The target was bS6, a protein of the small ribosomal subunit, from the PVC group of bacteria: MRRYEAMVIFPGEMDTEQLNAAVEAVRKEVEAAGGTVDNVTRMGKRTFARILQSPRKLAEGYYVLYELRLDPAKVDALRGRLALRDEVYRVQIVRIEEREQAAGSVRSKDEPGEAVGAEADKR

The starting binder was a nanobody of 116 residues, numbered sequentially along the chain: QVQLQESGGGLVQAGGSLRLSCAASGNISSINGAGWYRQAPGKEREFVAGIRGGDLYYADSVKGRFTISRDNAKNTVYLQMNSLKPEDTAVYYCAASYLFLYKEYWGQGTQVTVSS

A model of the two together, with the target as the first chain:
Amino acid sequence: MRRYEAMVIFPGEMDTEQLNAAVEAVRKEVEAAGGTVDNVTRMGKRTFARILQSPRKLAEGYYVLYELRLDPAKVDALRGRLALRDEVYRVQIVRIEEREQAAGSVRSKDEPGEAVGAEADKR
Amino acid sequence: QVQLQESGGGLVQAGGSLRLSCAASGNISSINGAGWYRQAPGKEREFVAGIRGGDLYYADSVKGRFTISRDNAKNTVYLQMNSLKPEDTAVYYCAASYLFLYKEYWGQGTQVTVSS
């Protein structure tokens, strides 16, 4: 078991009931993959930084951070499962490098594009 | 009448190949995302492979051996399974979703049995 952060973006047009159901559905997918969700942080609705690189199909999304533990051999399966869900606009899963010496957070340089690998390359 | 019809399952020797098909019938909406899952006796259903748009996803256990593809004209998704192992023995399910619904549709499953 290793520790991961999953940033999941849901469509900003969801109402509260839809969002709550979607957030719970992702938790259930982590559990179905044999993982454990230690914490869920709703980071609110945000305008995409699409001015630079994001698609213009959706102007806003709800960002939800999941802190989880999962067998590394299951991460690609979880990513695929989440990416196939219609309500998941984007997902990015990165490994927590231990005690977060982490200065600029794991996503500060990454594009959430195609939920590229757990290994976000720093700039 | 949204139905997913799986075909191509069967018995095969280890090292062999099999191609599964999943066709959607009666639905005019294009499949948005589709994937294959499997369930061995006594185990939970697990993700095998998926396709959404131009992106392909594979479980670690099947990478390099299985290939997912889609024929949009036939509204059909395929799973080419090469170098099959006894541990690939399972019922394989196709699942698909449609763009504006938060709902998955599932096939009935097709048995794949890989003998030593």
């Amino acid at each position: 078991m290793r520790r991961y952060e999953a940033m999941v973006i849901f469509p900003g047009e969801m109402d509260t009931e839809q969002l709550n159901a979607a957030v719970e559905a992702v938790r259930k997918e982590v559990e179905a993959a044999g993982g454990t969700v230690d914490n869920v942080t709703r980071m609110g609705k945000r305008t995409f930084a699409r001015i630079l690189q994001s698609p213009r199909k959706l102007a806003e999304g709800y960002y939800v951070l999941y802190e989880l533990r999962l067998d590394p051999a299951k991460v690609d399966a979880l990513r695929g499962r989440l990416a196939l869900r219609d309500e998941v606009y984007r997902v990015q899963i990165v490994r927590i490098e231990e005690r977060e010496q982490a200065a600029g957070s794991v996503r500060s340089k990454d594009e959430p594009g195609e939920a590229v690998g757990a290994e976000a390359d720093k700039r | 009448q949204v139905q997913l019809q799986e075909s191509g399952g069967g018995l095969v020797q280890a090292g062999g190949s099999l191609r599964l098909s999943c066709a959607a019938s009666g639905n005019i909406s294009s499949i948005n995302g589709a994937g294959w899952y499997r369930q061995a006796p006594g185990k939970e259903r697990e993700f095998v492979a998926g396709i959404r748009g131009g992106d392909l996803y594979y479980a670690d256990s099947v990478k390099g051996r299985f290939t997912i593809s889609r024929d949009n004209a036939k509204n059909t998704v395929y799973l080419q399974m090469n170098s099959l192992k006894p541990e690939d023995t399972a019922v394989y399910y196709c699942a698909a979703s449609y763009l504006f619904l938060y709902k998955e549709y599932w096939g009935q499953g097709t048995q794949v049995t890989v003998s030593s």

The site centred on a helical stretch of the target, including D76, A77, G80, R81, A83 and L84, and on the loop after it, R85 to V88. In the starting model, the binder's framework F47 and CDR2 Y57 lay against the helix, while its K63 formed a salt bridge with target D76. Binder R52 hydrogen-bonded to the target's backbone where helix met loop. The target's D86 accepted hydrogen bonds from binder N32 and the backbone of binder L101, with Y102 alongside.

Every structure and every effect on binding described here was computed, not measured. Each step made one mutation in the parent sequence, meaning the best design up to that point.

The first step, Y98F in CDR3, ranked lower than the parent sequence. The tyrosine had only grazed the target's D86, and phenylalanine, lacking the hydroxyl, made no lasting contact. Further along the loop, binder Y102 lost its packing against target M14 and E87. The cost may therefore have been indirect, through the shape of CDR3.

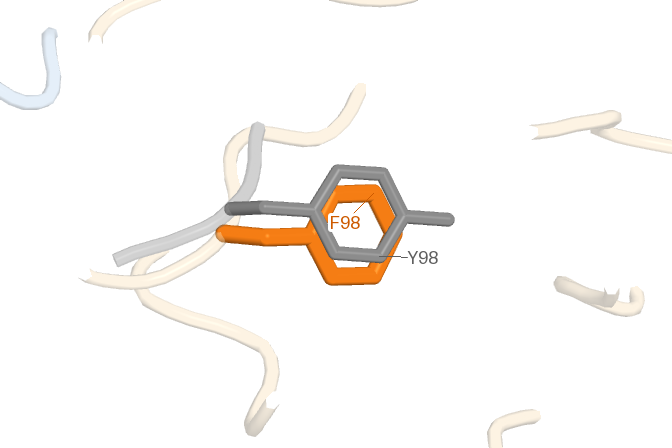
Y98F, with no target residue near enough to draw; close-ups show the old side chain in gray, the new one in orange and target residues in blue. In every panel, a dashed line is a polar contact in that particular model; the text follows the consensus of the predictions, so the two can differ.

With Y57R in CDR2, predicted binding was greatly reduced. The tyrosine ring had rested on the target's G80 and A83, small residues that leave room for a flat side chain to approach the helix. With arginine, the complex could not be modelled reliably. A flexible, charged chain was probably a poor substitute for the ring.

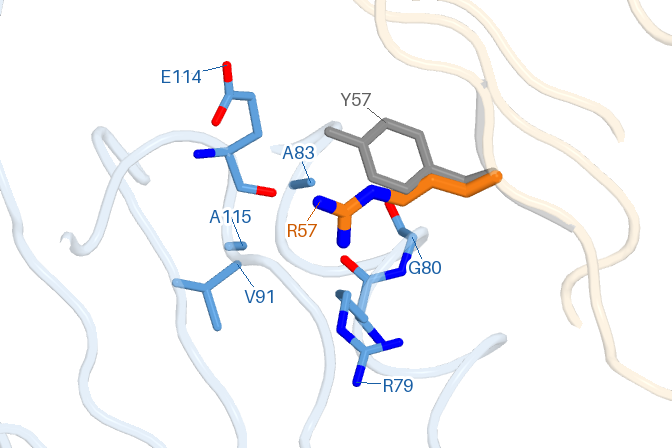
Y57R, laid onto the parent's pose, with target residues including R79, G80 and A83.

R52F, also in CDR2, was predicted to bind much worse. The arginine had touched the target's L84 and hydrogen-bonded to the backbone of A83, R85 and V88. Carbonyl oxygens at the end of a helix often lack partners, and arginine can donate to several at once. Phenylalanine can donate to none, which plausibly explained why no dependable binding arrangement emerged.

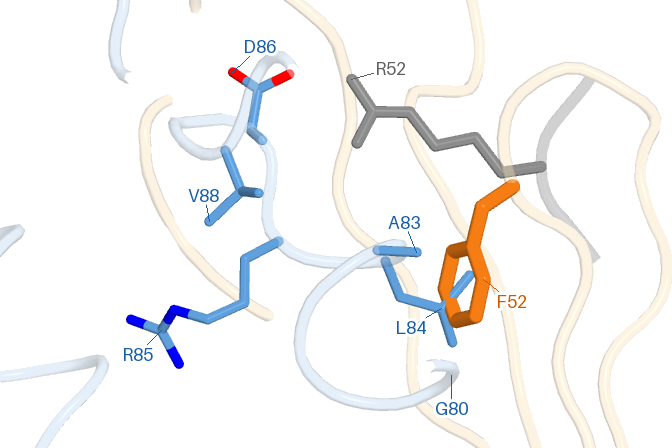
R52F, laid onto the parent's pose, with target A83, L84, R85, D86 and V88.

F100G in CDR3 improved predicted binding. The large phenylalanine had made only glancing contact with the target's D86, whereas glycine hydrogen-bonded to it through the backbone. Binder Y102 also gained packing against target P11 and a hydrogen bond to target R56. Glycine permits backbone angles that other residues disfavor, so it may have let the loop settle around the aspartate. This variant became the parent sequence.

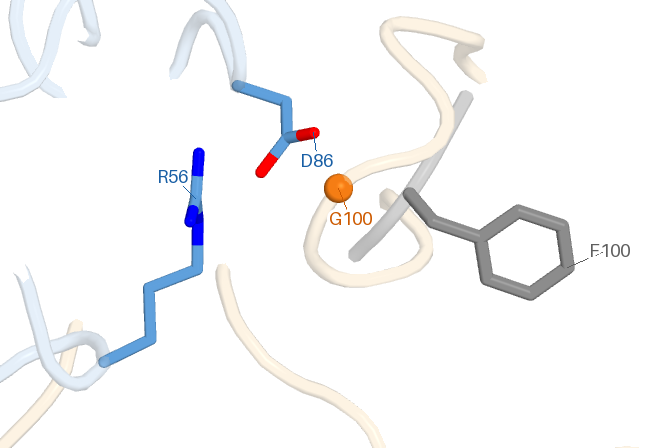
F100G, with target R56 and D86.

At the neighboring position, L101A left predicted binding essentially unchanged. Leucine and alanine made the same backbone hydrogen bond to the target's D86. Because that bond involved the main chain, shortening the side chain apparently cost little. The parent sequence kept its leucine.

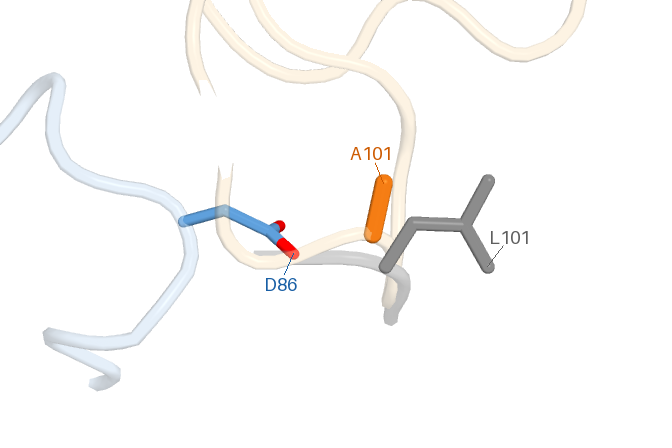
L101A, with target D86.

Y98F was then tried with G100 in place, and it again ranked lower. Both rings merely brushed the target's D86, but the variant lost the backbone hydrogen bond from binder L101 to that residue. In both backgrounds, then, removing the hydroxyl disturbed a different CDR3 residue. This suggested a supporting role for Y98, although its own contacts did not reveal how.

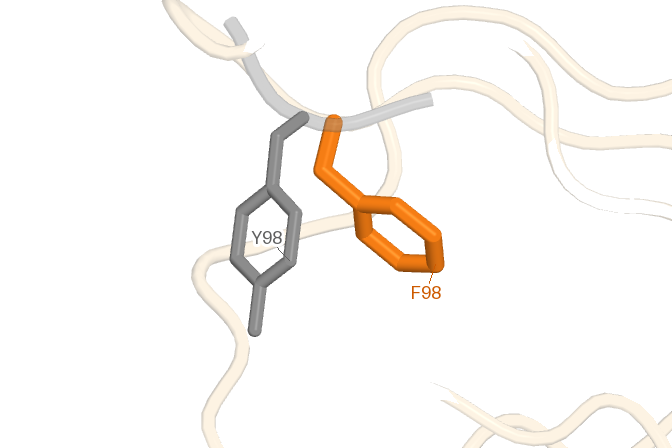
Y98F in the G100 background, with no target residue near enough to draw.

The CDR2 mutation G50D gave a far poorer predicted binder. The glycine had sat just within reach of the target's L84, and the aspartate variant could not be placed on the target with confidence. A likely reason was that it pushed a charged group into a tight space beside a hydrophobic side chain, where it would lose water without gaining a partner.

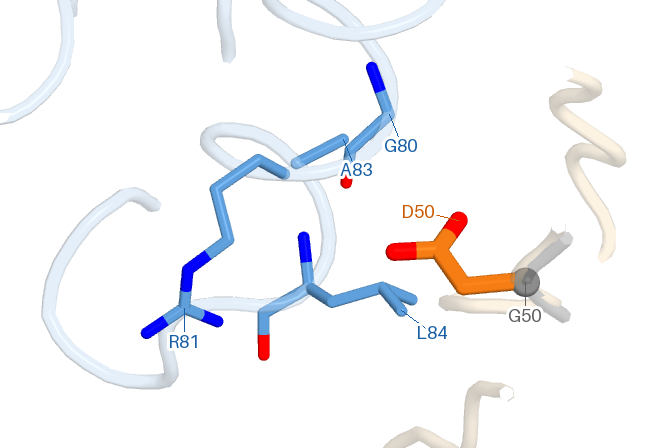
G50D, laid onto the parent's pose, with target G80, R81, A83 and L84.

L56T, in the binder's CDR2, ranked much higher. The leucine had no consistent contact with the target, and threonine only just reached target D76, so the direct contact explained little. Around it, however, the interface shifted. Binder Y37 gained packing against target L84, R52 against A83, and Y57 against D76, while binder D60 was no longer close to the like charge of D76. In exchange, binder Y37 lost a hydrogen bond to target R81, and F47 lost contact with L84. Threonine, which favors extended backbone conformations, may have helped seat CDR2 along the helix. The parent sequence now carried both F100G and L56T.

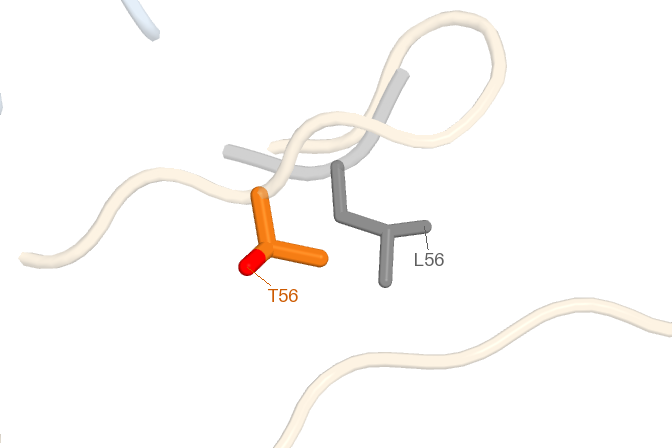
L56T, with no target residue near enough to draw.

Predicted binding was reduced by Y58V in CDR2. The tyrosine's backbone had hydrogen-bonded to the target's D76, whereas valine made only a faint contact there. Binder Y57 also lost its packing against D76, and framework W106 lost its contact with target L84. Valine has the same backbone groups, so the tyrosine side chain had presumably helped to position them.

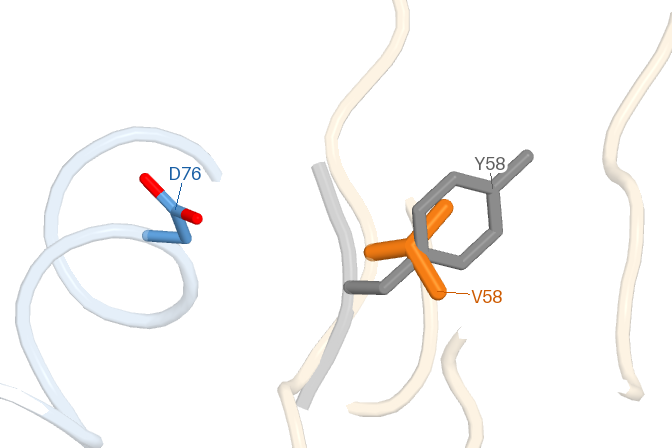
Y58V, with target D76.

Y102Q in CDR3 was predicted to bind worse. The tyrosine had nestled among the target's P11, M14, D86 and E87, hydrogen-bonding to target E13 and R56 and, through its backbone, to D86. Glutamine retained only the backbone bond, and binder L99 lost its contact with target R56. A slim polar side chain apparently could not cover the surface that the ring had covered.

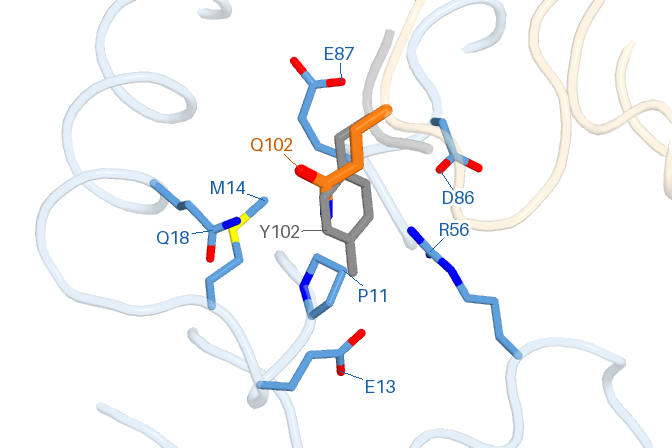
Y102Q, with target residues including P11, E13, M14, R56, D86 and E87.

Y102R likewise ranked below the parent sequence. Arginine kept the backbone bond to the target's D86 and some packing against M14, but lost the tyrosine's other contacts, and binder W106 came away from target L84. The nearby target E13 and E87 might seem to invite a positive charge, yet no salt bridge appeared. Length and charge did not seem to make up for the ring.

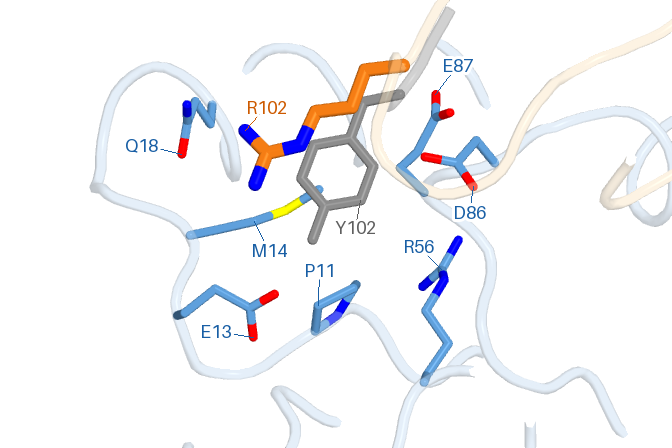
Y102R, with target residues including P11, E13, M14, R56, D86 and E87.

Back in CDR2, Y57S was a much poorer predicted binder. Tyrosine by now spanned the target's D76, R79, G80 and A83, while serine touched only D76, and the binder shifted on the target. Binder N32 lost its hydrogen bond to target D86, and Y37 and F47 lost their packing against target R81. New contacts, from binder F47 to D76 and S97 to L84, did not compensate, and binder D60 again approached the negative charge of D76. Together with Y57R, this suggested that the broad ring held the binder in register on the helix.

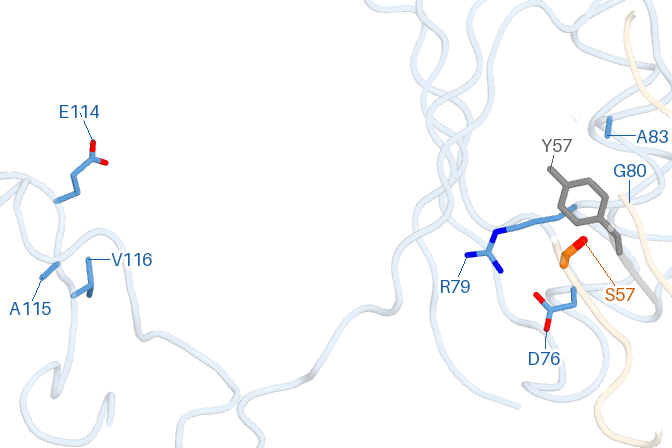
Y57S, with target residues including D76, R79, G80 and A83.

G33S in CDR1 ranked far lower. Glycine had lightly touched the target's A83 and L84, whereas serine pressed against L84 and hydrogen-bonded to its backbone. Yet the contact changes that had accompanied L56T were reversed. Binder Y37, R52 and Y57 lost their packing against target L84, A83 and D76, respectively, while the earlier Y37 and F47 contacts and the approach of D60 to D76 returned. Even a small side chain here seemed to disturb the wider fit, outweighing a new hydrogen bond.

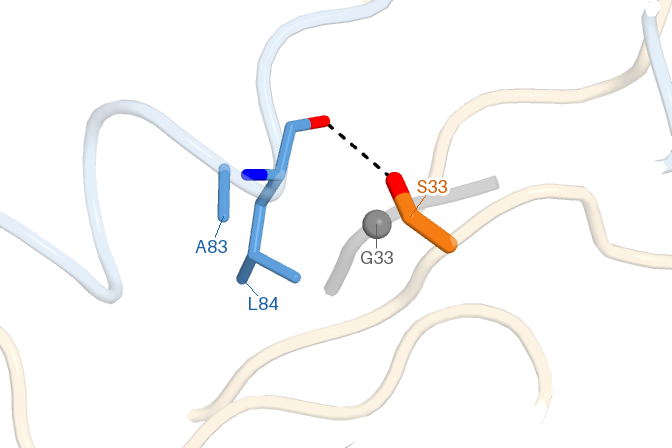
G33S, with target A83 and L84.

Predicted binding was also sharply reduced by G33F. Where glycine had allowed a close approach to the target's A83 and L84, phenylalanine gave no trustworthy model of the complex. With both a small polar residue and a large hydrophobic one disfavored, the simplest inference was a lack of room.

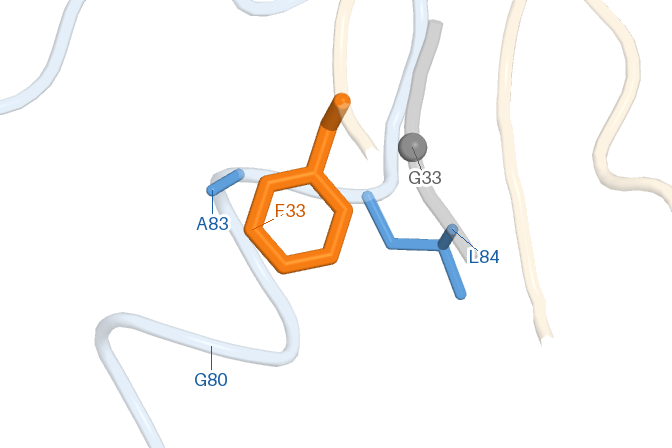
G33F, laid onto the parent's pose, with target G80, A83 and L84.

R52F, repeated in the current parent sequence, was once more predicted to bind far worse. The arginine had still been bonded to the backbone of the target's A83, R85 and V88, and now leaned against A83. Without it, the binder's placement was again uncertain. The gains elsewhere had evidently not made those hydrogen bonds dispensable.

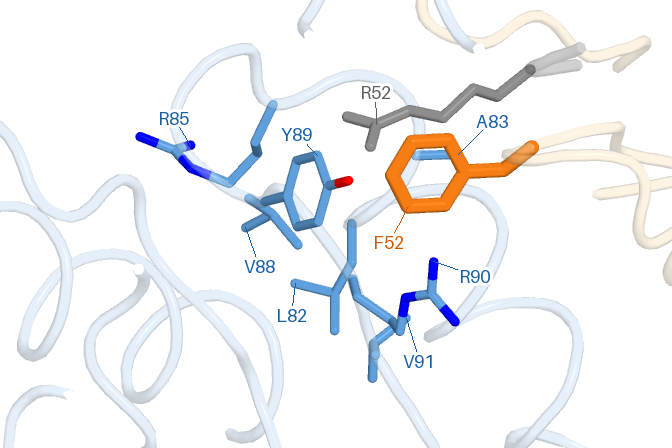
R52F in the T56 and G100 background, laid onto the parent's pose, with target residues including A83, R85 and V88.

A96W, near the base of CDR3, ranked much lower. Alanine had been in slight contact with the target's L84, but tryptophan found no stable contact, and the binder moved. Binder R52 gained packing against target Y89 while losing its bond to the backbone of R85. Binder Y57 lost contact with target D76, and A95 with L84. The bulky ring probably displaced the binder instead of filling a cavity.

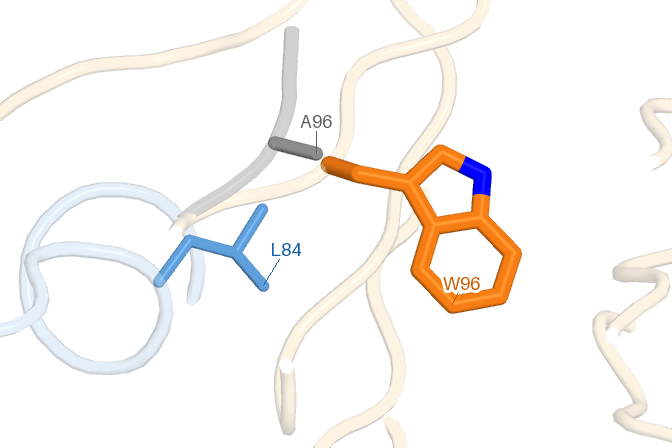
A96W, with target L84.

With Y102F, predicted binding stayed about the same. Phenylalanine gave up the hydrogen bonds to the target's E13 and R56, but kept the backbone bond to D86 and lay against P11, E13, M14, D86 and E87. Set beside the glutamine and arginine variants, this implied that the aromatic ring mattered much more than its hydroxyl. The parent sequence kept tyrosine.

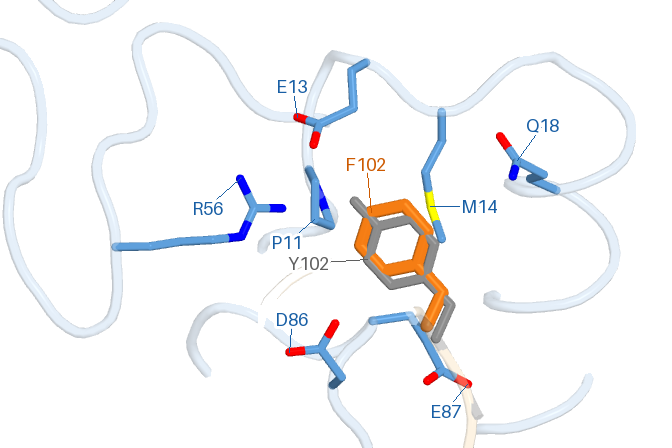
Y102F, with target residues including P11, E13, M14, R56, D86 and E87.

The best design overall carried F100G and L56T. It ranked far above the starting nanobody, and its interface was modelled with confidence: QVQLQESGGGLVQAGGSLRLSCAASGNISSINGAGWYRQAPGKEREFVAGIRGGDTYYADSVKGRFTISRDNAKNTVYLQMNSLKPEDTAVYYCAASYLGLYKEYWGQGTQVTVSS

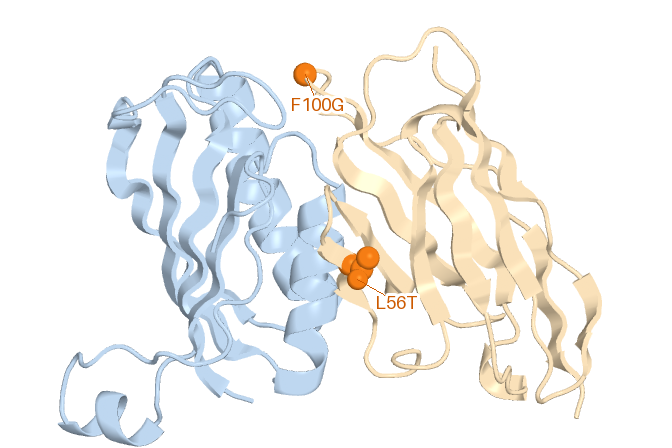
The final complex, with the target in pale blue, the binder in pale orange and the side chains that differ from the start as orange spheres.

Taken together, the predictions favored a binder that held both the target's helix and the loop after it. Along the helix, they favored the flat ring of binder Y57 over the target's G80 and A83, supported by Y58, with threonine rather than leucine at binder position 56. At the helix end, they favored binder R52 as a hydrogen-bond donor to the target's backbone. Binder Y37, F47, A95 and W106 supplied packing around the target's R81 and L84, and binder K63 and E104 formed salt bridges with target D76 and R85, although none of these was tested by mutation.

Around the target's D86, the predictions favored backbone hydrogen bonds from CDR3, with glycine at binder position 100 and either leucine or alanine at 101. Beside the target's P11 and M14, they favored an aromatic residue at binder position 102, whether tyrosine or phenylalanine. The changes to avoid were replacing R52 with a hydrophobic ring, trading the rings at 57 or 102 for polar or charged side chains, removing the hydroxyl of Y98, and adding bulk or charge at binder G33, G50 or A96, where the target's L84 appeared to leave little room.